# Designing a nanobody against an archaeal lumazine synthase

The site on this target, 6,7-dimethyl-8-ribityllumazine synthase from a TACK group archaeon, is a largely helical surface where hydrophobic side chains lie among glutamates and lysines. A binder has to cover the greasy part without stranding the charges around it. All structures and outcomes here come from computation, and none has been measured.

Target sequence: MKIRIGIVVSEFNNEITLAMLSEAKKYAKEFSSKITYVCFVPGVFDMPILVQEILKKKDVDAVVTLGAIIKGDTSHDRVIANSTAKLLCELSLRYNKPISLGITGPDMTFEQAEARIIPTSHHAVYTAIEMAKRLRKIRNNKMKNNDIKIVD

Starting nanobody: QVQLQESGGGLVQAGGSLRLSCAAAGRTDSILSVGWFRQAPGKEREFVGTMFMRSGSTYYADSVKGRFIISRDNAKNTVYLQMNSLKPEDTAVYYCAAKGRGRGGGRTADYWGQGTQVTVSS

This is the structural model for those sequences.
Amino acid sequence: MKIRIGIVVSEFNNEITLAMLSEAKKYAKEFSSKITYVCFVPGVFDMPILVQEILKKKDVDAVVTLGAIIKGDTSHDRVIANSTAKLLCELSLRYNKPISLGITGPDMTFEQAEARIIPTSHHAVYTAIEMAKRLRKIRNNKMKNNDIKIVD
Amino acid sequence: QVQLQESGGGLVQAGGSLRLSCAAAGRTDSILSVGWFRQAPGKEREFVGTMFMRSGSTYYADSVKGRFIISRDNAKNTVYLQMNSLKPEDTAVYYCAAKGRGRGGGRTADYWGQGTQVTVSS
């Protein structure tokens, strides 16, 4: 049964994030998953509210977030990265569905973010798929046996 | 510091092909990526595709993937958009745009051309 993925993509640094989306779609197609939603938000800080909405959907098993925080003239990038990650983790626990963090930065140059397009986006999709599968395994087992259970 | 000029737009019948050029001048060694965007009347500007200049890697919007090809001629400091299997919905003003080293993040692009009209008749 295919894992159904919602993707939330930041428009901030859109050349990087649209490339990440392209790579995420390619990886998801290769690994027996289905993308049911692609949602665009203006920036990484705007992700939690839309992530919350797609976590409510019956046709979403996991959420992938894709974003890039490139070094700029302001110093608030770390606040955005830390607060967003905390909120996304809280949403994952509240809705009992995995959320993967495909967000590069903070403190990256454009060249560093470019170099991480493929590894970051592929790993985010991999993580979302694998966590959804592992959650299915543990949730469908009755844990009354005394054997050591491995969830992989 | 970087000037971009598009050329090659025009009128073409559906199913036809057209090649746009984006000639760069100025501090072209500072260009990190060259992207193509388009804006149809009454619509927001949309991303078409990009080339990252260090790697040569290209990425495309779903609406044009498989039909449009970005290439370059480094000797001429020019990036091309080859548009094949054109459809009436490809009708738009096409812009090339570039990201430059040291310009910071957040912007869609740092430098823009003036645009070239592409019209696809049915």

Numbering is sequential along each chain, with no antibody scheme. Each mutant is made from, and compared with, the best design so far, called the template. Residues belong to the nanobody unless identified as the target's.

## 1. S33L, R101N, G105S

Ser33 in CDR1 hydrogen-bonds to target Glu15 and lies against target Phe110. In CDR3, Arg101 forms a salt bridge with target Glu111, and Gly105 grazes the surface.

The mutant ranks worse. Leu33 keeps both neighbors but cannot hydrogen-bond, Asn101 finds no steady partner, and Ser105 adds little. The Gly106 backbone also loses its hydrogen bond to target Asn13. These lost polar contacts probably explain the drop.

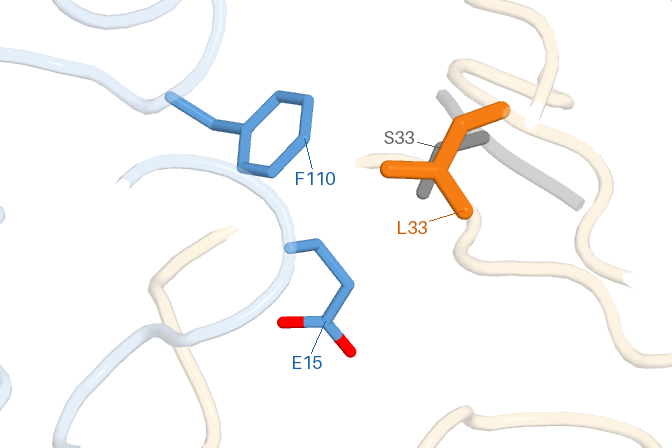
S33L beside target Glu15 and Phe110, with the old side chain gray, the new one orange and target residues blue. The close-ups each come from a single predicted structure, whose polar contacts are dashed; only those that persist from model to model count as bonds in the text.

## 2. V34R, T50Y, F52K

Val34 and Thr50 just brush target Glu15, while Phe52 in CDR2 nestles among target Ile16, Ala19, Phe110, Glu114 and Ile117.

This combination ranks far worse, with no reliable binding mode. Lysine is a poor match for a mostly hydrophobic patch, and the other two substitutions may crowd it.

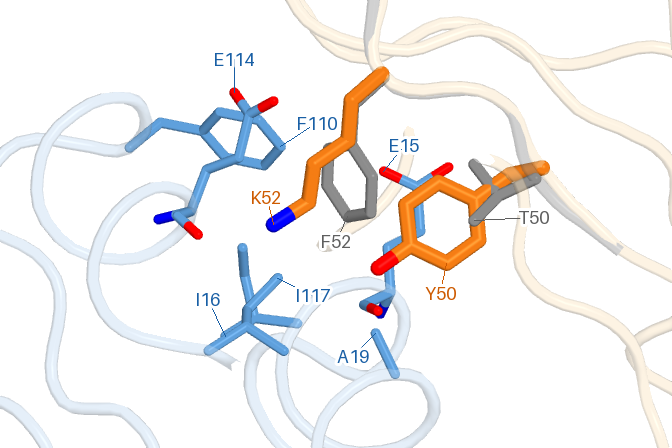
F52K and T50Y on the template's pose, near target Glu15, Ile16 and Phe110.

## 3. S33E, V34L, R101I

Ser33 and Val34 lie by target Glu15, and Arg101 pairs with target Glu111.

The result ranks far worse and cannot be placed with confidence. Plausibly, Glu33 repels target Glu15 while isoleucine forfeits the salt bridge.

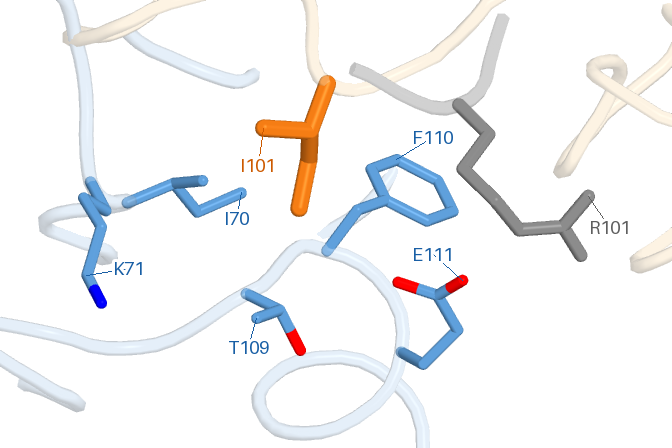
R101I on the template's pose, near target Phe110 and Glu111.

## 4. R54Y, Y59M, G105E

In CDR2, Arg54 forms a salt bridge with target Glu114, and Tyr59 covers target Ala19, Ser22 and Glu23, hydrogen-bonding to the last. Gly105 makes only glancing contact.

The ranking is far worse and the docking uncertain. Losing a cation and adding a carboxylate likely suits this acidic site badly, as may losing the ring at 59.

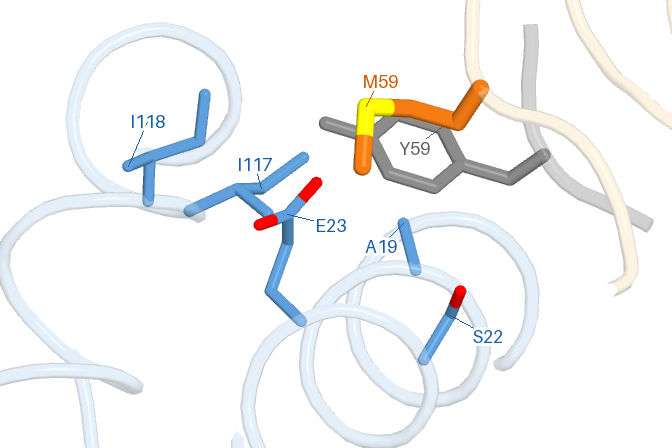
Y59M beside target Ala19, Ser22 and Glu23.

## 5. T50S, F52Y, Y59F, G106Q

Thr50 skims target Glu15, Phe52 fills the hydrophobic patch, Tyr59 bonds to target Glu23, and the Gly106 backbone bonds to target Asn13.

Though mostly conservative, the set ranks far worse and yields no dependable complex. A hydroxyl added in a greasy spot and another removed beside a glutamate could both hurt.

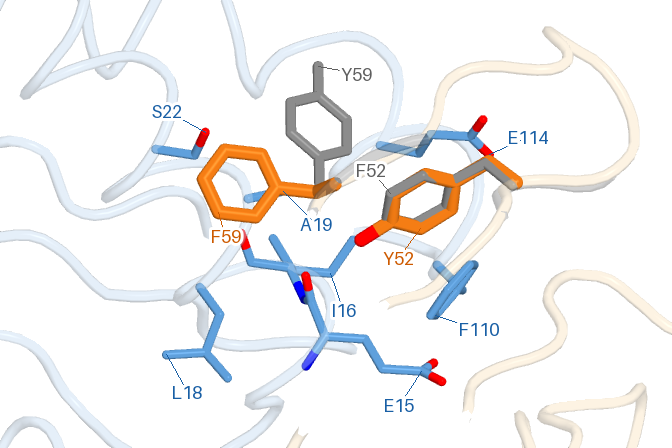
F52Y and Y59F on the template's pose, near target Ile16, Ala19 and Phe110.

## 6. F52H, G104K, G106L

Phe52 contacts target Ile16 and Phe110, among others. Gly104 grazes target Lys71, and Gly106 bonds to target Asn13.

The mutant ranks far worse, its orientation unresolved. Histidine may be too polar for the patch, and Lys104 could bring like charges together.

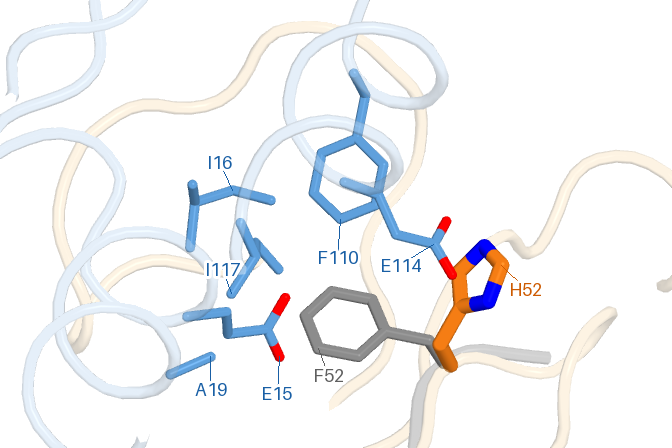
F52H among target Ile16, Ala19, Phe110 and Ile117.

## 7. S55T, R107A, D110K

Ser55 hydrogen-bonds to target Glu114. Arg107 and Asp110, both in CDR3, have no steady partner.

This mutant ranks better and becomes the template. Lys110 forms a salt bridge with target Glu15, and Lys99 now does too. Thr55 keeps only slight contact, Ala107 brushes target Lys71, and the Gly106 hydrogen bond disappears. The charge reversal near a glutamate is the likeliest benefit, though it is not tested alone.

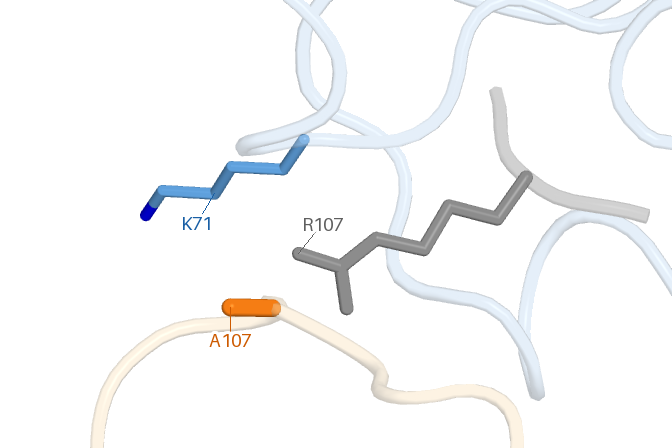
R107A near target Lys71, with the old binder laid onto the new pose.

## 8. S33A, K99R, G106D

Ser33 now rests on target Phe110, as does Lys99, which also pairs with target Glu15. Gly106 lightly touches the target loop around Lys71.

The ranking is better, and all three substitutions carry forward. Ala33 packs against target Glu15, Arg99 adds packing there while keeping the salt bridge, and Asp106 pairs with target Lys71. Lys110 gains a hydrogen bond to target Asn14. Closer fit and matched charges seem to outweigh the loss of Leu32's contact with target Glu111 and of Tyr59's hydrogen bond.

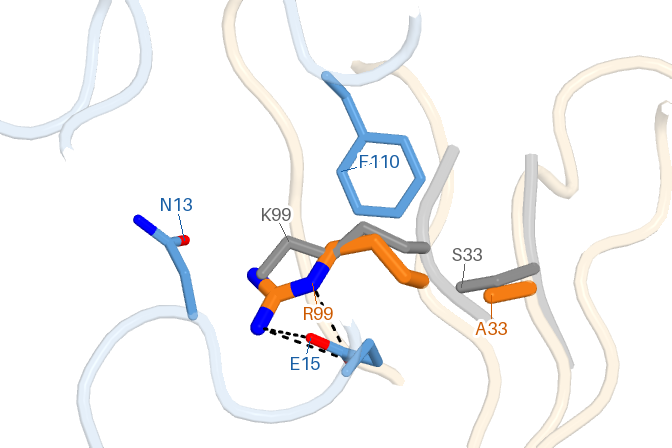
K99R and S33A beside target Asn13, Glu15 and Phe110.

## 9. A33S, R99K, D106Y

Ala33 and Arg99 press against target Glu15, and Asp106 pairs with target Lys71.

Here the design ranks worse. Ser33 hardly reaches the target, Lys99 keeps the salt bridge with less packing, and Tyr106 touches target Lys71 without a charge to offer. Lys110's hydrogen bond also goes. This supports the previous substitutions as a group without singling one out.

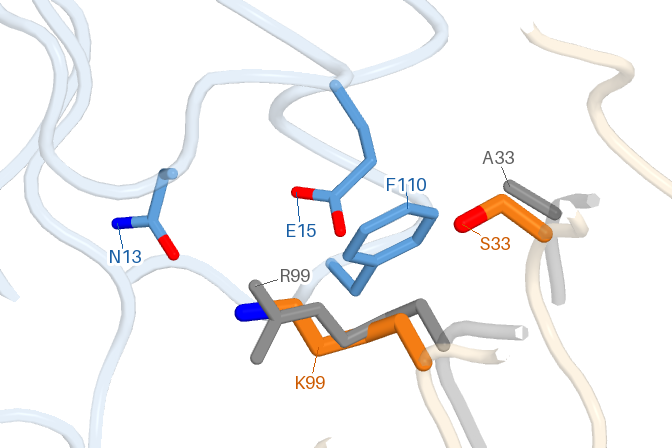
R99K and A33S beside target Asn13, Glu15 and Phe110.

## 10. L32Y, T50S, K110Y

Leu32 in CDR1 rests on target Phe110, Thr50 skims target Glu15, and Lys110 engages target Asn14 and Glu15.

The mutant ranks far worse. Tyr32 extends to target Glu111, Ser50 loses contact, and Tyr110 hydrogen-bonds to target Glu15. Arg99 gains target Asn13 and Asp73, and Tyr59 regains its hydrogen bond. Still, the salt bridges at 101 and 110 are gone, which probably costs more.

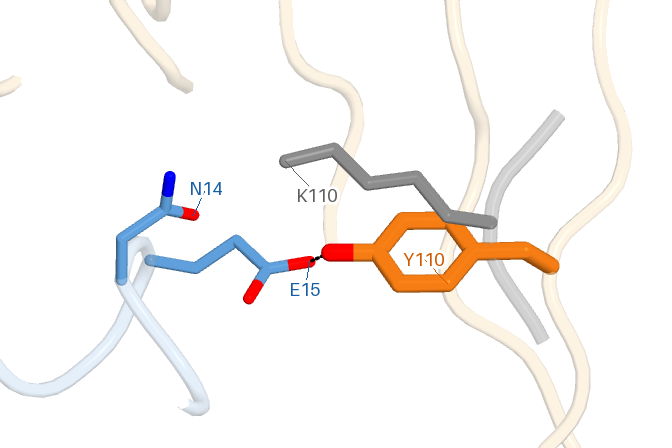
K110Y beside target Asn14 and Glu15.

## 11. T50N, R54Y, R101Y

Thr50 is at the fringe of target Glu15, Arg54 only grazes target Glu111 and Glu114 in this template, and Arg101 pairs with target Glu111.

The outcome is a far worse ranking, without a trustworthy pose. Removing both arginines likely leaves these glutamates uncompensated.

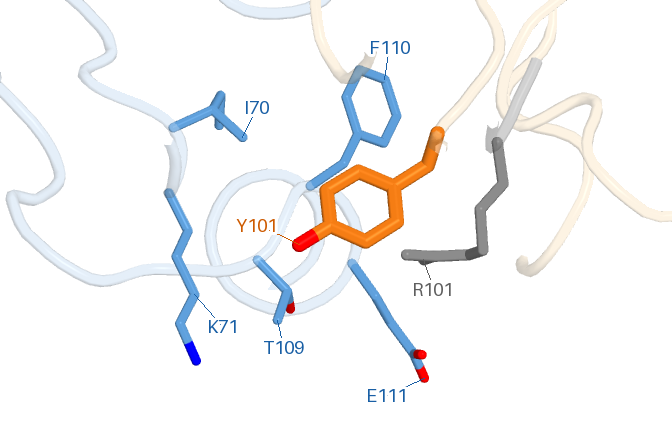
R101Y near target Lys71, Phe110 and Glu111.

## 12. F52V, R101M, A107N

Phe52 spans the hydrophobic patch and target Glu15, Arg101 holds target Glu111, and Ala107 brushes target Lys71.

The design ranks far worse, and its placement is doubtful. Valine is probably too small for the patch, and methionine offers length without charge.

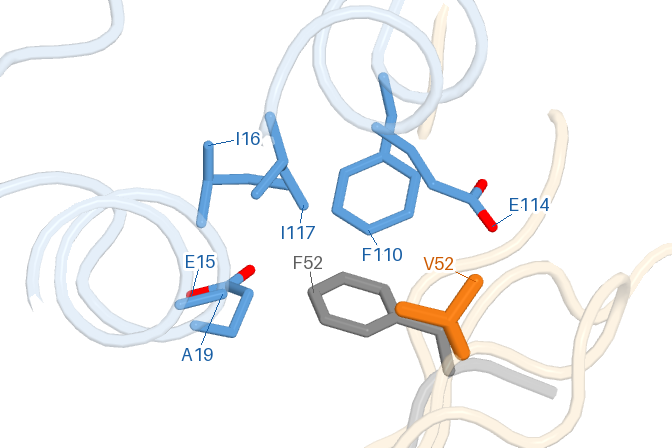
F52V among target Ile16, Ala19, Phe110 and Ile117.

## 13. D29S, V34T, M53R, G102L

Asp29 and Val34 in CDR1, Met53 in CDR2 and Gly102 in CDR3 all lack steady target contacts.

The mutant ranks better and takes over as template. The new residues make no steady contacts either, although Ala107 now settles against target Gly72. The contacts do not really explain the gain; loop shape or a more positive net charge may contribute.

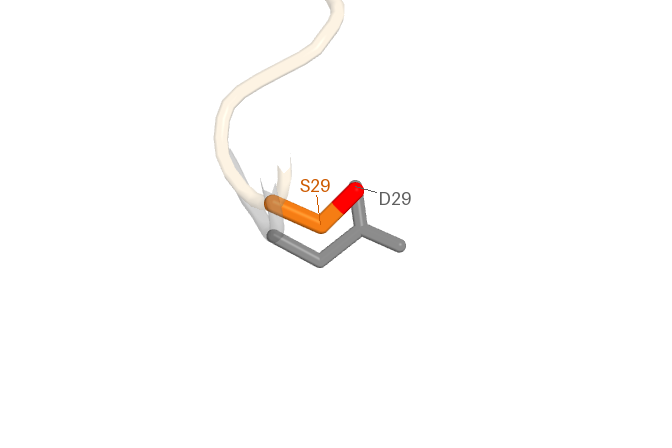
D29S, with no target residue close enough to draw.

## 14. L32I, Y59L, R99F

Leu32 rests on target Phe110, Tyr59 on target Ala19 and Glu23, and Arg99 on target Phe110 and its salt-bridge partner Glu15.

This set ranks far worse and gives no convincing complex. Phenylalanine cannot pair with a carboxylate, and leucine may cover the helix less well than tyrosine.

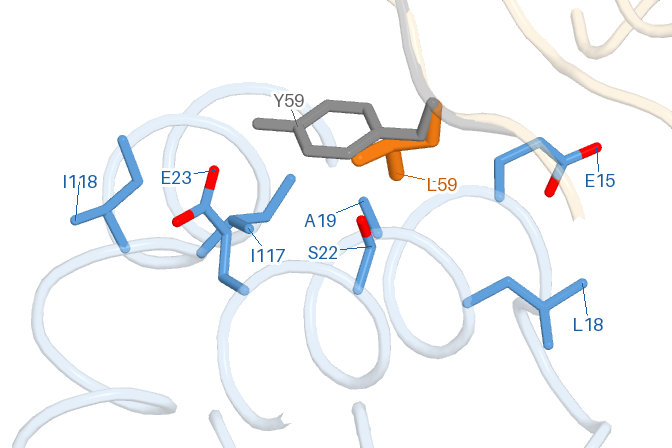
Y59L on the template's pose, near target Ala19, Ser22 and Glu23.

## 15. A33F, T50H, A107H

Ala33 packs against target Glu15, Thr50 skims it, and Ala107 meets target Gly72.

The ranking comes out far worse. Phe33 and His50 both press on target Glu15, Phe33 reaches target Phe110, and His107 stays on target Gly72. Tyr59 recovers its hydrogen bond, but Phe52 loses target Glu15 and Lys110 loses target Asn14. The added bulk probably disturbs the fit around the glutamate.

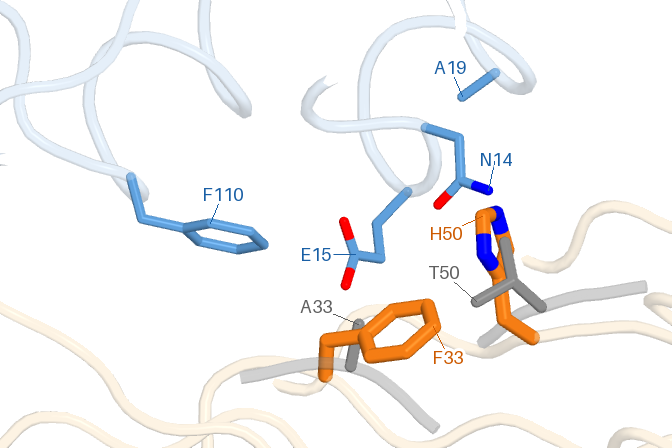
A33F and T50H near target Asn14, Glu15 and Phe110.

## 16. R99K, R101S, A107I, K110F

Arg99 and Lys110 pair with target Glu15, Arg101 pairs with target Glu111, and Ala107 lies against target Gly72.

The mutant ranks far worse, with no secure docking. Stripping the charges from 101 and 110 is the most plausible cause.

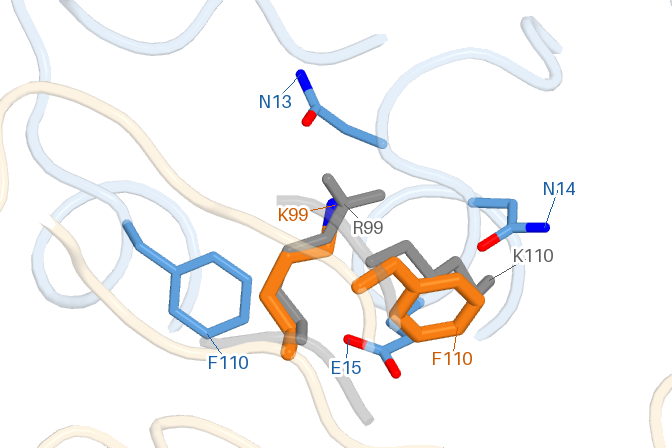
R99K and K110F on the template's pose, near target Asn14, Glu15 and Phe110.

## What this target wants from a binder

Mutant 13, which also carries the substitutions of mutants 7 and 8, is the best design. It ranks far better than the start and has a confidently predicted interface.

Final nanobody: QVQLQESGGGLVQAGGSLRLSCAAAGRTSSILATGWFRQAPGKEREFVGTMFRRTGSTYYADSVKGRFIISRDNAKNTVYLQMNSLKPEDTAVYYCAARGRLRGGDATAKYWGQGTQVTVSS

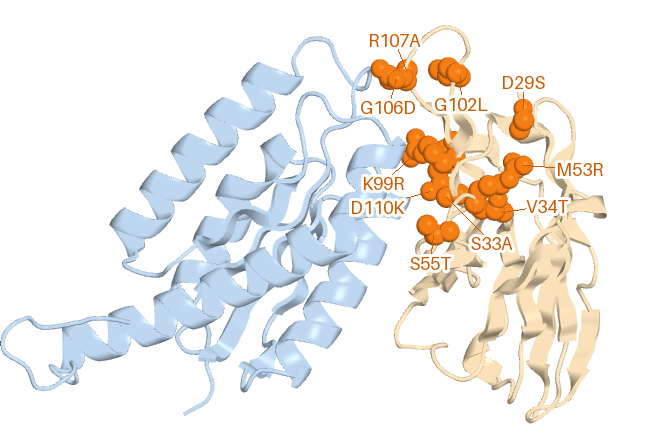
The final complex, with the target pale blue, the binder pale orange and side chains that differ from the start as orange spheres.

The predictions favor a hydrophobic center ringed by complementary charges, although every substitution was tested in company, so single-position preferences are inferences. Phe52 covers the patch formed by target Ile16, Ala19, Phe110 and Ile117, and every mutant replacing it loses a reliable pose. Leu32 adds packing on target Phe110, Tyr59 on target Ala19 and Glu23, and framework Phe47 on target Leu18.

Around this center, the models favor cations facing the target's glutamates: Arg99 and Lys110 at Glu15, Arg101 at Glu111, and Arg54 at Glu114. Acids fit beside the target's lysines, with framework Asp62 pairing with Lys25 and Asp106 resting against Lys71, though without a salt bridge in the final model. Small side chains suit 33 and 107, and threonine is best kept at 50.

The predictions disfavor neutralizing those cations, replacing Phe52 or Tyr59 even with similar rings, and crowding target Glu15 with bulky or acidic side chains.